Q: How does a small helical binder hold on to a surface that mixes acidic side chains, prolines and exposed backbone? The target is a gamma-glutamylcyclotransferase AIG2-like domain-containing protein from Alphaproteobacteria, and the design is an 82-residue minibinder.

Target sequence: MTEILLFSYGTLRLAEVQMALFGRLVQGEPDAMPGYRQRMIEISDPDVIAKSGTRWHPMVEPSDDPEDAVEGTLFRLTEADVASADAYEVDYVRREVVLRSGRRAFVYGGKEA

Starting binder: GPEELLDAYKNWVQTAKAISKDFKEQKEKLENAGLVGSEEYKKIDAAHQETRKIFADIQQTFLTKLLALGFTYEQIMARARQ

The predicted pose of the binder on its target:
């Protein structure tokens, strides 16, 4: 069994989204992404809006202050879970970062990342 | 050594904050003059955004090394705040 670490600061943390994407609720643990801040973006994809219940989703961007961090949840997912998340996160690019805990995890961020 | 790397991180954090502040001050001057659409503003903004990307990569490199050496995030941040 191969686990994939994925850090989420957005709607993947919502029970309704997890049920829609994974068919189950997933447990996670708190962590943070140093050196970033978040802002809200408007989602236009109707399926994403329907699954999340909102058109306003967070996006991370590099911060002017290295002491900033974005709080979120670290999940342990399967490859199938990540494939479902990739299809849902249409406005994001998945990349790898080191978190405050020292763990490396995937995160969905800006397409320029 | 490990203490030298931590000191380098502290110095980098202070430098990064100063550079970012300078970009913000330059942009504020142009904003106050009504020049947000100007070529000068666009050049400064592009340089600012590129600098933020570079700084994020530098920080990731520092944190990767320091955390691997056994420092906690709290220890790293406490040193940077001195």
């Amino acid at each position: 069994m191969t686990e994939i670490l994925l850090f989420s600061y957005g709607t993947l943390r919502l029970a309704e989204v997890q049920m829609a994407l994974f068919g189950r609720l997933v447990q996670g643990e708190p962590d943070a992404m140093p050196g970033y801040r978040q802002r809200m973006i408007e989602i236009s994809d109707p399926d994403v809006i329907a699954k999340s219940g909102t058109r306003w989703h967070p996006m991370v961007e590099p911060s002017d202050d290295p002491e900033d961090a974005v709080e979120g949840t670290l999940f342990r997912l399967t490859e199938a879970d990540v494939a479902s998340a990739d299809a849902y996160e249409v406005d994001y690019v998945r990349r790898e970062v080191v978190l405050r805990s020292g763990r490396r995890a995937f995160v969905y961020g800006g397409k320029e990342a | 050594g490990p203490e030298e790397l931590l000191d380098a991180y502290k110095n980098w954090v202070q430098t990064a904050k100063a550079i970012s502040k300078d970009f913000k001050e330059q942009k504020e001057k142009l904003e106050n003059a009504g020049l947000v659409g100007s070529e000068e503003y666009k050049k400064i903004d592009a340089a600012h955004q590129e600098t933020r990307k570079i700084f994020a990569d530098i920080q990731q490199t520092f944190l990767t090394k320091l955390l691997a050496l056994g420092f906690t995030y709290e220890q790293i941040m406490a040193r940077a705040r001195q």

A: Each feature calls for different chemistry. Carboxylates pair with positive charges or hydrogen-bond donors, proline rings offer small nonpolar surfaces, and backbone groups need polar partners once water is displaced. All the structures and binding effects here are computed from a model's assessment of the interface, and none is measured. Each trial changes the baseline, meaning the best design so far, and is compared with it.

Q: The first trial changes binder Ser20 to Asp and Leu63 to Ile. Ser20 hydrogen-bonds to the backbone of target Asp64, and Leu63 rests on target Pro34. Is predicted binding weaker or stronger?

A: Much weaker, so the baseline stays. No reliable bound structure emerges. A carboxylate beside target Asp64 would plausibly be repelled, though that effect cannot be separated from the altered branching at binder position 63.

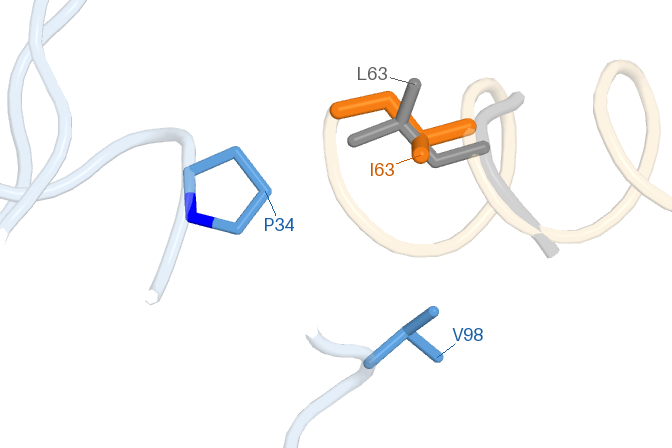
Leu63 to Ile is shown near target Pro34 and Val98, with the old side chain gray, the new one orange and the target's residues blue. Throughout, dashed lines are the polar contacts of just the one model drawn; a bond that most other predictions lack is treated as absent in the text.

Q: Binder Leu67 lies against target Gly102, and binder Tyr73 against target Pro34 and Arg100. How would you characterise Leu67 to Ile with Tyr73 to Lys?

A: Very unfavourable: predicted binding suffers, and the binder cannot be placed with confidence. Lysine removes an aromatic surface and brings positive charge near target Arg100, which may be part of the cost.

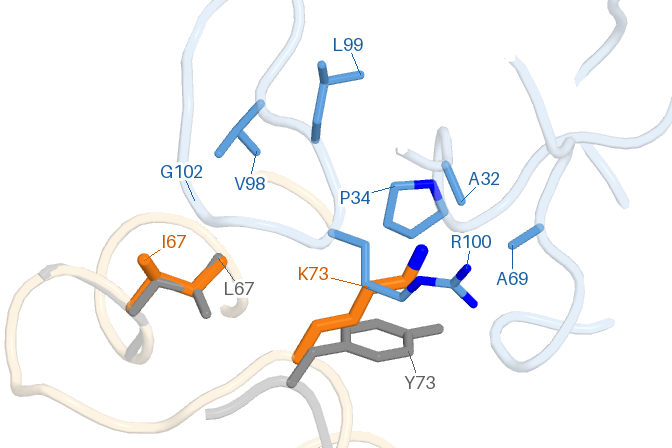
Tyr73 to Lys and Leu67 to Ile are overlaid on the baseline pose, near target Pro34, Val98, Arg100 and Gly102.

Q: Binder Arg52 forms a salt bridge with target Asp64 but sits near the like charge of target Arg37. Binder Gln59 touches target Pro66 and hydrogen-bonds to its backbone. Should Arg52 to Trp with Gln59 to Lys be avoided?

A: Yes, modelled binding drops steeply, leaving no dependable pose. Any relief from charge repulsion seems outweighed, perhaps by tryptophan's bulk or by the loss of the original polar contacts.

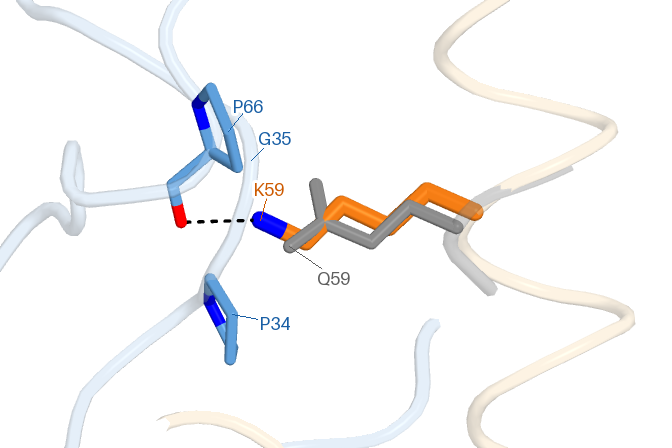
Gln59 to Lys is shown with target Pro34, Gly35 and Pro66.

Q: Binder Ala56 nestles against target Tyr36 and Pro62. Does Ala56 to Ile disrupt association when paired with Tyr73 to Gln, which replaces the ring touching target Pro34 and Arg100?

A: Yes, association is predicted to be severely disrupted. The binder adopts a different pose, with its Ile56 on target Arg13 and Leu14 and its Gln73 hydrogen-bonded to the backbone of target Leu25. Isoleucine may crowd the original site, and losing the ring may loosen it further.

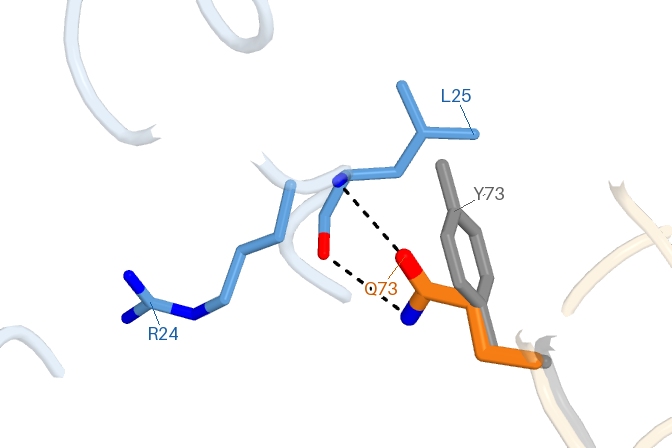
Tyr73 to Gln is shown near target Arg24 and Leu25, with the baseline binder overlaid on the variant's pose.

Q: Binder Lys17 contacts target Pro66 and forms a salt bridge with target Glu67, while binder Lys53 just grazes target Pro62. Weaker or stronger with Lys17 to Leu and Lys53 to Arg?

A: Far weaker in the prediction, with no trustworthy placement. Arginine preserves the charge at a marginal contact, so losing the salt bridge from Lys17 is the likelier cause.

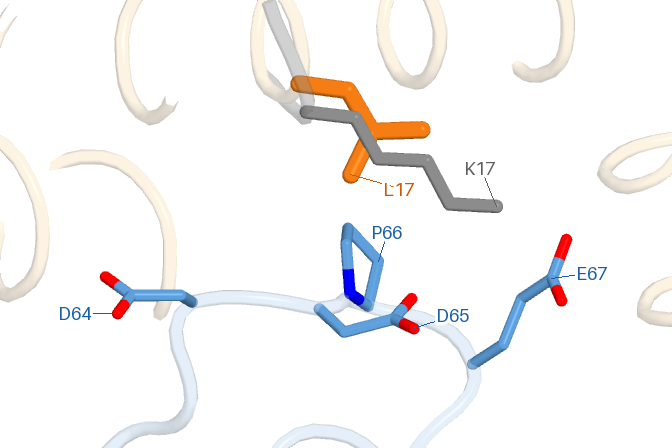
Lys17 to Leu is overlaid on the baseline pose beside target Asp64, Asp65, Pro66 and Glu67.

Q: Binder Ile58 has no consistent target contact, and binder Met77 leans on target Glu67. What is the effect of Ile58 to Thr with Met77 to Gln?

A: Neutral: computed binding is about the same, and neither change is kept. Thr58 also lacks a consistent contact, and Gln77 only brushes target Glu67. This suggests that neither hydrophobic side chain is essential.

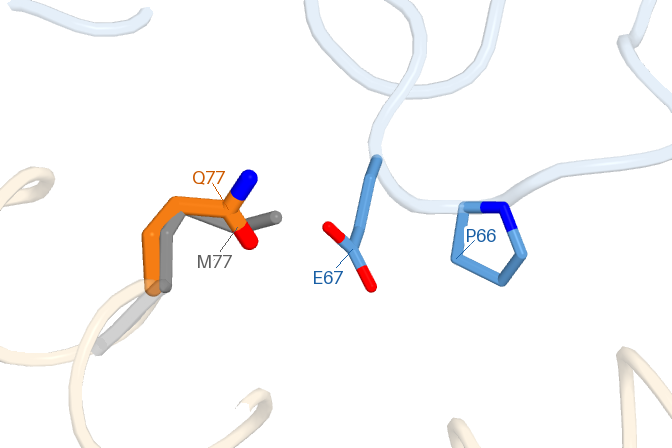
Met77 to Gln is shown with target Pro66 and Glu67.

Q: Binder Gln60 touches target Val97 and hydrogen-bonds to the backbone of target Val98. Should Gln60 to Met be avoided in combination with Tyr73 to Arg, at the contact with target Pro34 and Arg100?

A: Yes, expected binding falls sharply, and no convincing complex forms. Methionine cannot reproduce the amide's hydrogen bonding, and the new arginine may repel target Arg100. Either could explain the loss.

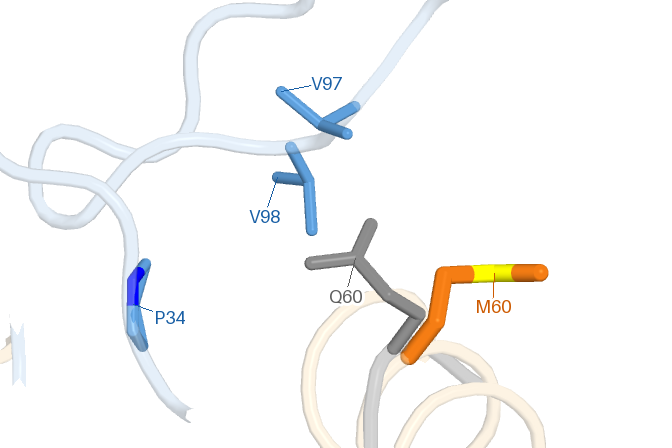
Gln60 to Met is overlaid on the baseline pose near target Pro34, Val97 and Val98.

Q: Take binder Ala56 again, against target Tyr36 and Pro62, and binder Gln59, bonded to the backbone of target Pro66. Does Ala56 to Asp with Gln59 to Thr disrupt association?

A: Yes, badly, according to the model, which settles on no reliable pose. Burying a carboxylate against two rings would probably be costly, although this pair does not isolate the aspartate's effect.

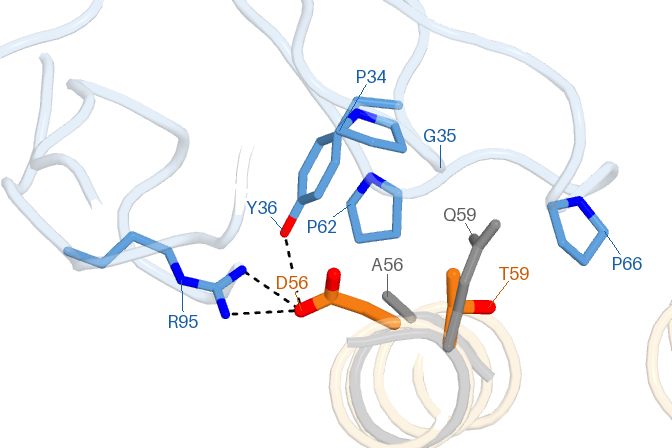
Ala56 to Asp and Gln59 to Thr are shown near target Pro34, Tyr36, Pro62 and Pro66.

Q: Binder Val13 touches target Pro66, and binder Arg81 makes a salt bridge with target Glu67. Weaker or stronger with Val13 to Trp and Arg81 to Gln?

A: Predicted binding is much weaker, and the new contacts cannot be assigned with confidence. Tryptophan may be too large to fit beside the target loop, while glutamine gives up a charge pair.

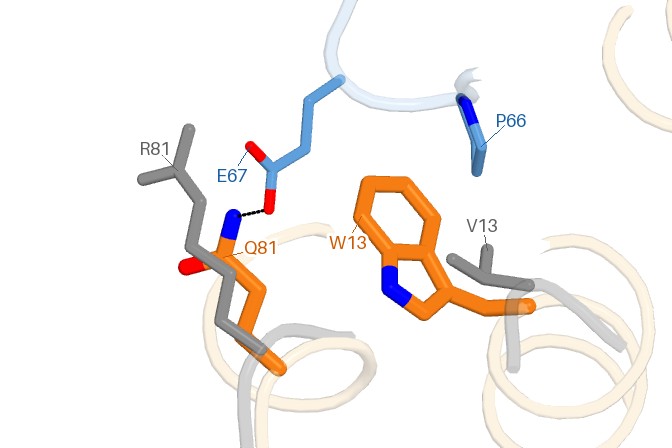
Val13 to Trp and Arg81 to Gln are shown with target Pro66 and Glu67.

Q: How would you characterise Ala56 to Gln with Gln59 to Met? These replace the binder's methyl group on target Tyr36 and Pro62, and its amide at target Pro66.

A: Strongly unfavourable for modelled binding, so the starting design remains the baseline. Binder Gln56 touches target Gly35 and Tyr36 and hydrogen-bonds to the backbone of target Pro34. Binder Met59 meets target Pro34, Gly35 and Pro66. These contacts do not readily explain the loss, though position 56 may miss its close fit against target Pro62.

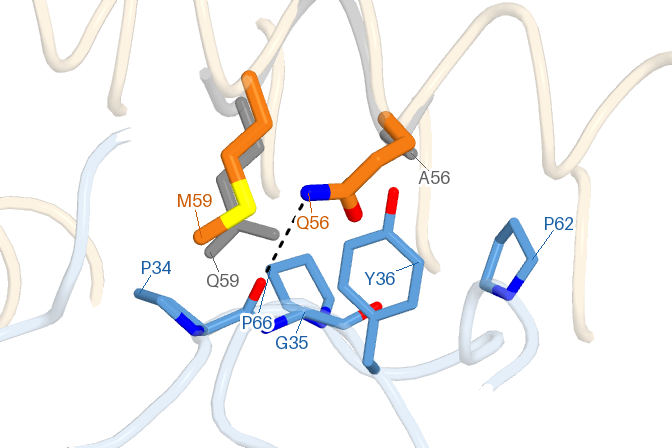
Ala56 to Gln and Gln59 to Met are shown with target Pro34, Gly35, Tyr36, Pro62 and Pro66.

Q: Binder Gln59 still bonds to the backbone of target Pro66, and binder Met77 still rests on target Glu67. Should Gln59 to Thr with Met77 to Gln be avoided?

A: No, it boosts predicted binding, and both changes enter the baseline. Thr59 sits against target Gly35 and Pro66, and Gln77 hydrogen-bonds to target Glu67. Binder Val13 and Ala16 gain contacts with target Glu67 and Pro66 respectively, and binder Ser20 switches from the backbone of target Asp64 to its side chain. Meanwhile, binder Arg52 loses its salt bridge and binder Gln60 leaves target Val97.

The shorter threonine may let the target loop settle closer to the first helix, though neither change can take sole credit. The result also points to aspartate as the main problem in the earlier pairing of Asp56 with Thr59.

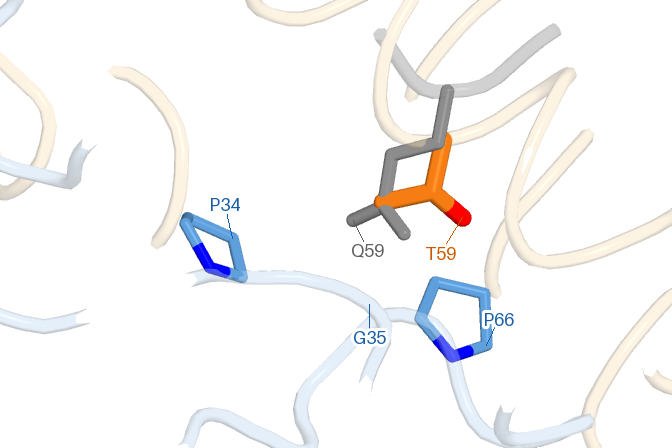
Gln59 to Thr is shown with target Pro34, Gly35 and Pro66.

Q: Binder Trp12 lies on target Pro66, while binder Ile58 has no lasting contact. Does Trp12 to Phe with Ile58 to Thr disrupt association?

A: No, association is predicted to improve, and both changes are kept. Phe12 maintains the proline contact, and Thr58 stays off the interface. At target Asp64, binder Ser20 regains its backbone hydrogen bond and binder Lys24 makes a salt bridge, while binder Arg52, Lys53 and Phe55 lose some packing. The smaller ring may seat the first helix better, but an indirect effect of Thr58 is also possible.

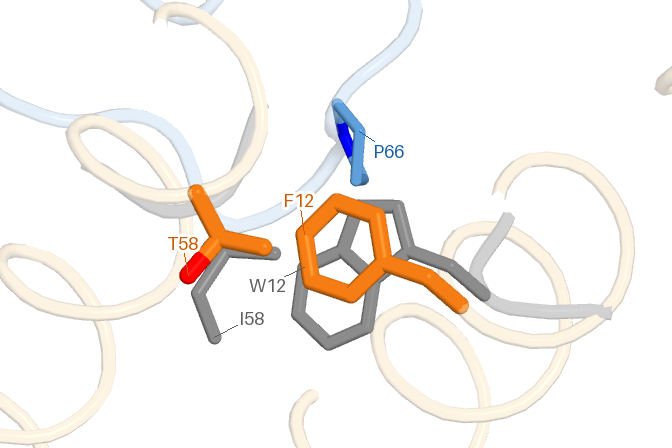
Trp12 to Phe and Ile58 to Thr are shown with target Pro66.

Q: Binder Phe12 now covers target Pro66, and binder Phe55 skims target Ser63 and Asp64. Weaker or stronger with Phe12 to Trp and Phe55 to Leu?

A: Much weaker by computation, so the baseline holds. Leu55 contacts target Asp64, but Trp12 finds no stable partner, and binder Thr59 loses contact with target Pro34 and Gly35. Earlier baselines accommodate tryptophan, so Phe55 may help support the binding face.

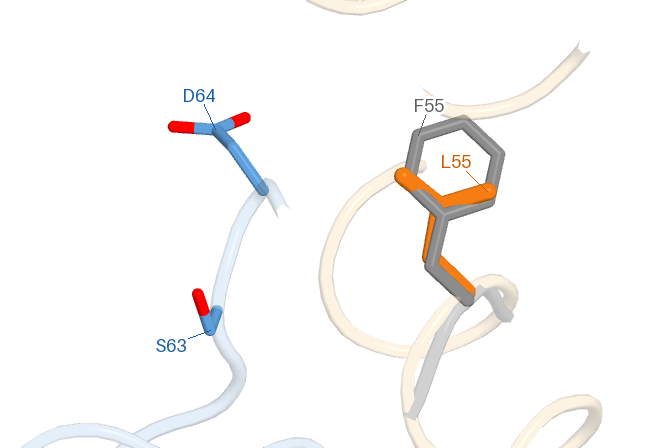
Phe55 to Leu is shown with target Ser63 and Asp64.

Q: Binder Lys24 pairs with target Asp64, and binder Lys53 lightly touches target Pro62 and Glu112. What is the effect of Lys24 to Gln with Lys53 to Val?

A: Unfavourable: predicted binding suffers, and the changes are dropped. The pose differs, with Gln24 just reaching target Gly53 and Val53 lying on target Arg13. Removing two positive charges probably reduces the attraction to the acidic loop.

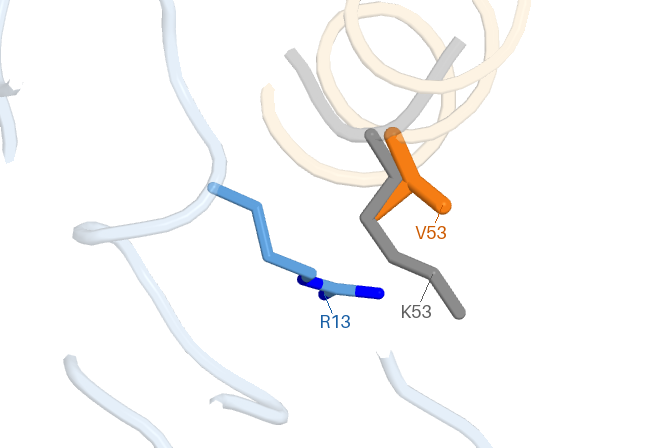
Lys53 to Val is shown near target Arg13, with the baseline binder overlaid on the variant's pose.

Q: Binder Ala56 fits against target Tyr36 and Pro62, and binder Leu67 against target Gly102. Should Ala56 to His with Leu67 to Phe be avoided?

A: As a pair, yes: modelled binding drops, and the baseline stays. His56 keeps both contacts and adds a hydrogen bond to target Tyr36, while Phe67 covers target Val98 and Gly102. However, binder Arg52 comes off target Pro62, and binder Thr59 off target Pro34 and Gly35. The added bulk may push these neighbours away from the target.

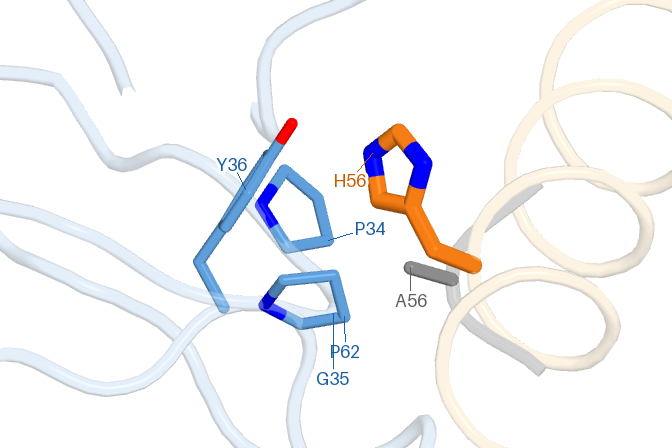
Ala56 to His is shown with target Pro34, Gly35, Tyr36 and Pro62.

Q: Binder Gln49 has no regular target partner, and binder Leu67 touches target Gly102. Does Gln49 to Lys with Leu67 to Phe disrupt association?

A: No, predicted association is promoted, and both changes join the baseline. Phe67 spreads across target Val98, Arg100 and Gly102. Binder Arg52 gains contact with target Ser63, although binder Tyr73 leaves target Pro34. The broader ring plausibly covers this surface better, while Lys49, without a steady contact, might attract the acidic target from a distance. This also implicates His56 in the preceding loss.

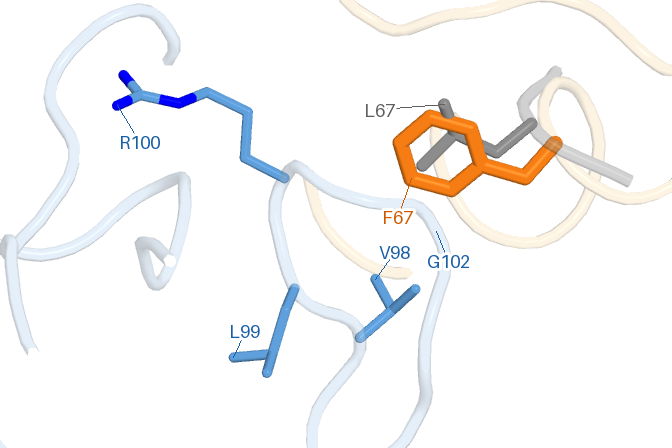
Leu67 to Phe is shown with target Val98, Leu99, Arg100 and Gly102.

Q: Which design is best overall?

A: The current baseline, which carries Trp12 to Phe, Gln49 to Lys, Ile58 to Thr, Gln59 to Thr, Leu67 to Phe and Met77 to Gln. It is predicted to bind far better than the start, with a confidently modelled interface, although Gln77's hydrogen bond is no longer among its contacts.

Final binder: GPEELLDAYKNFVQTAKAISKDFKEQKEKLENAGLVGSEEYKKIDAAHKETRKIFADTTQTFLTKLFALGFTYEQIQARARQ

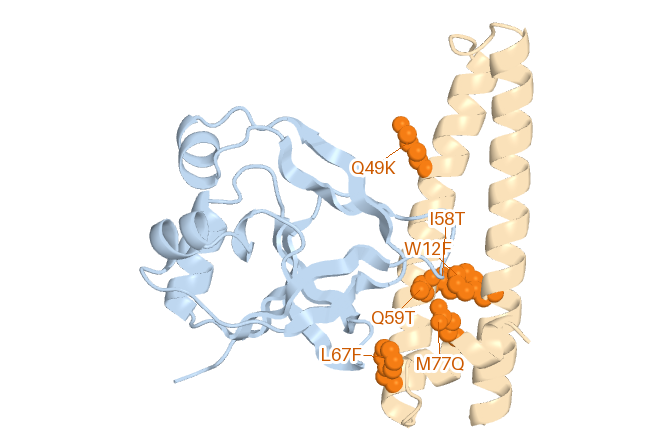
The whole final complex is shown with the target pale blue, the binder pale orange and the side chains that differ from the start as orange spheres.

Q: What does this target want from a binder?

A: The predictions favour positive charges and hydrogen-bond donors around its acidic loop. Binder Lys17 and Arg81 meet target Glu67, while binder Ser20, Lys24 and His48 meet target Asp64. Target Pro66 takes a close-fitting cover from binder Phe12, Val13, Ala16 and Thr59.

Along the target's strands, they favour a tiny side chain at binder position 56, a compact threonine at 59, and an amide at 60 to bond with the backbone of target Pro34 and Val98. Binder Leu63 supplies nonpolar contact with target Pro34, and aromatic rings at binder positions 67 and 73 cover the region around target Arg100.

They argue against putting acid beside the acidic loop, removing the lysines and arginine that pair with it, enlarging binder Ala56 or Val13, and giving up the rings of binder Phe55 or Tyr73. Because every trial pairs two changes, these preferences at single positions remain inferences.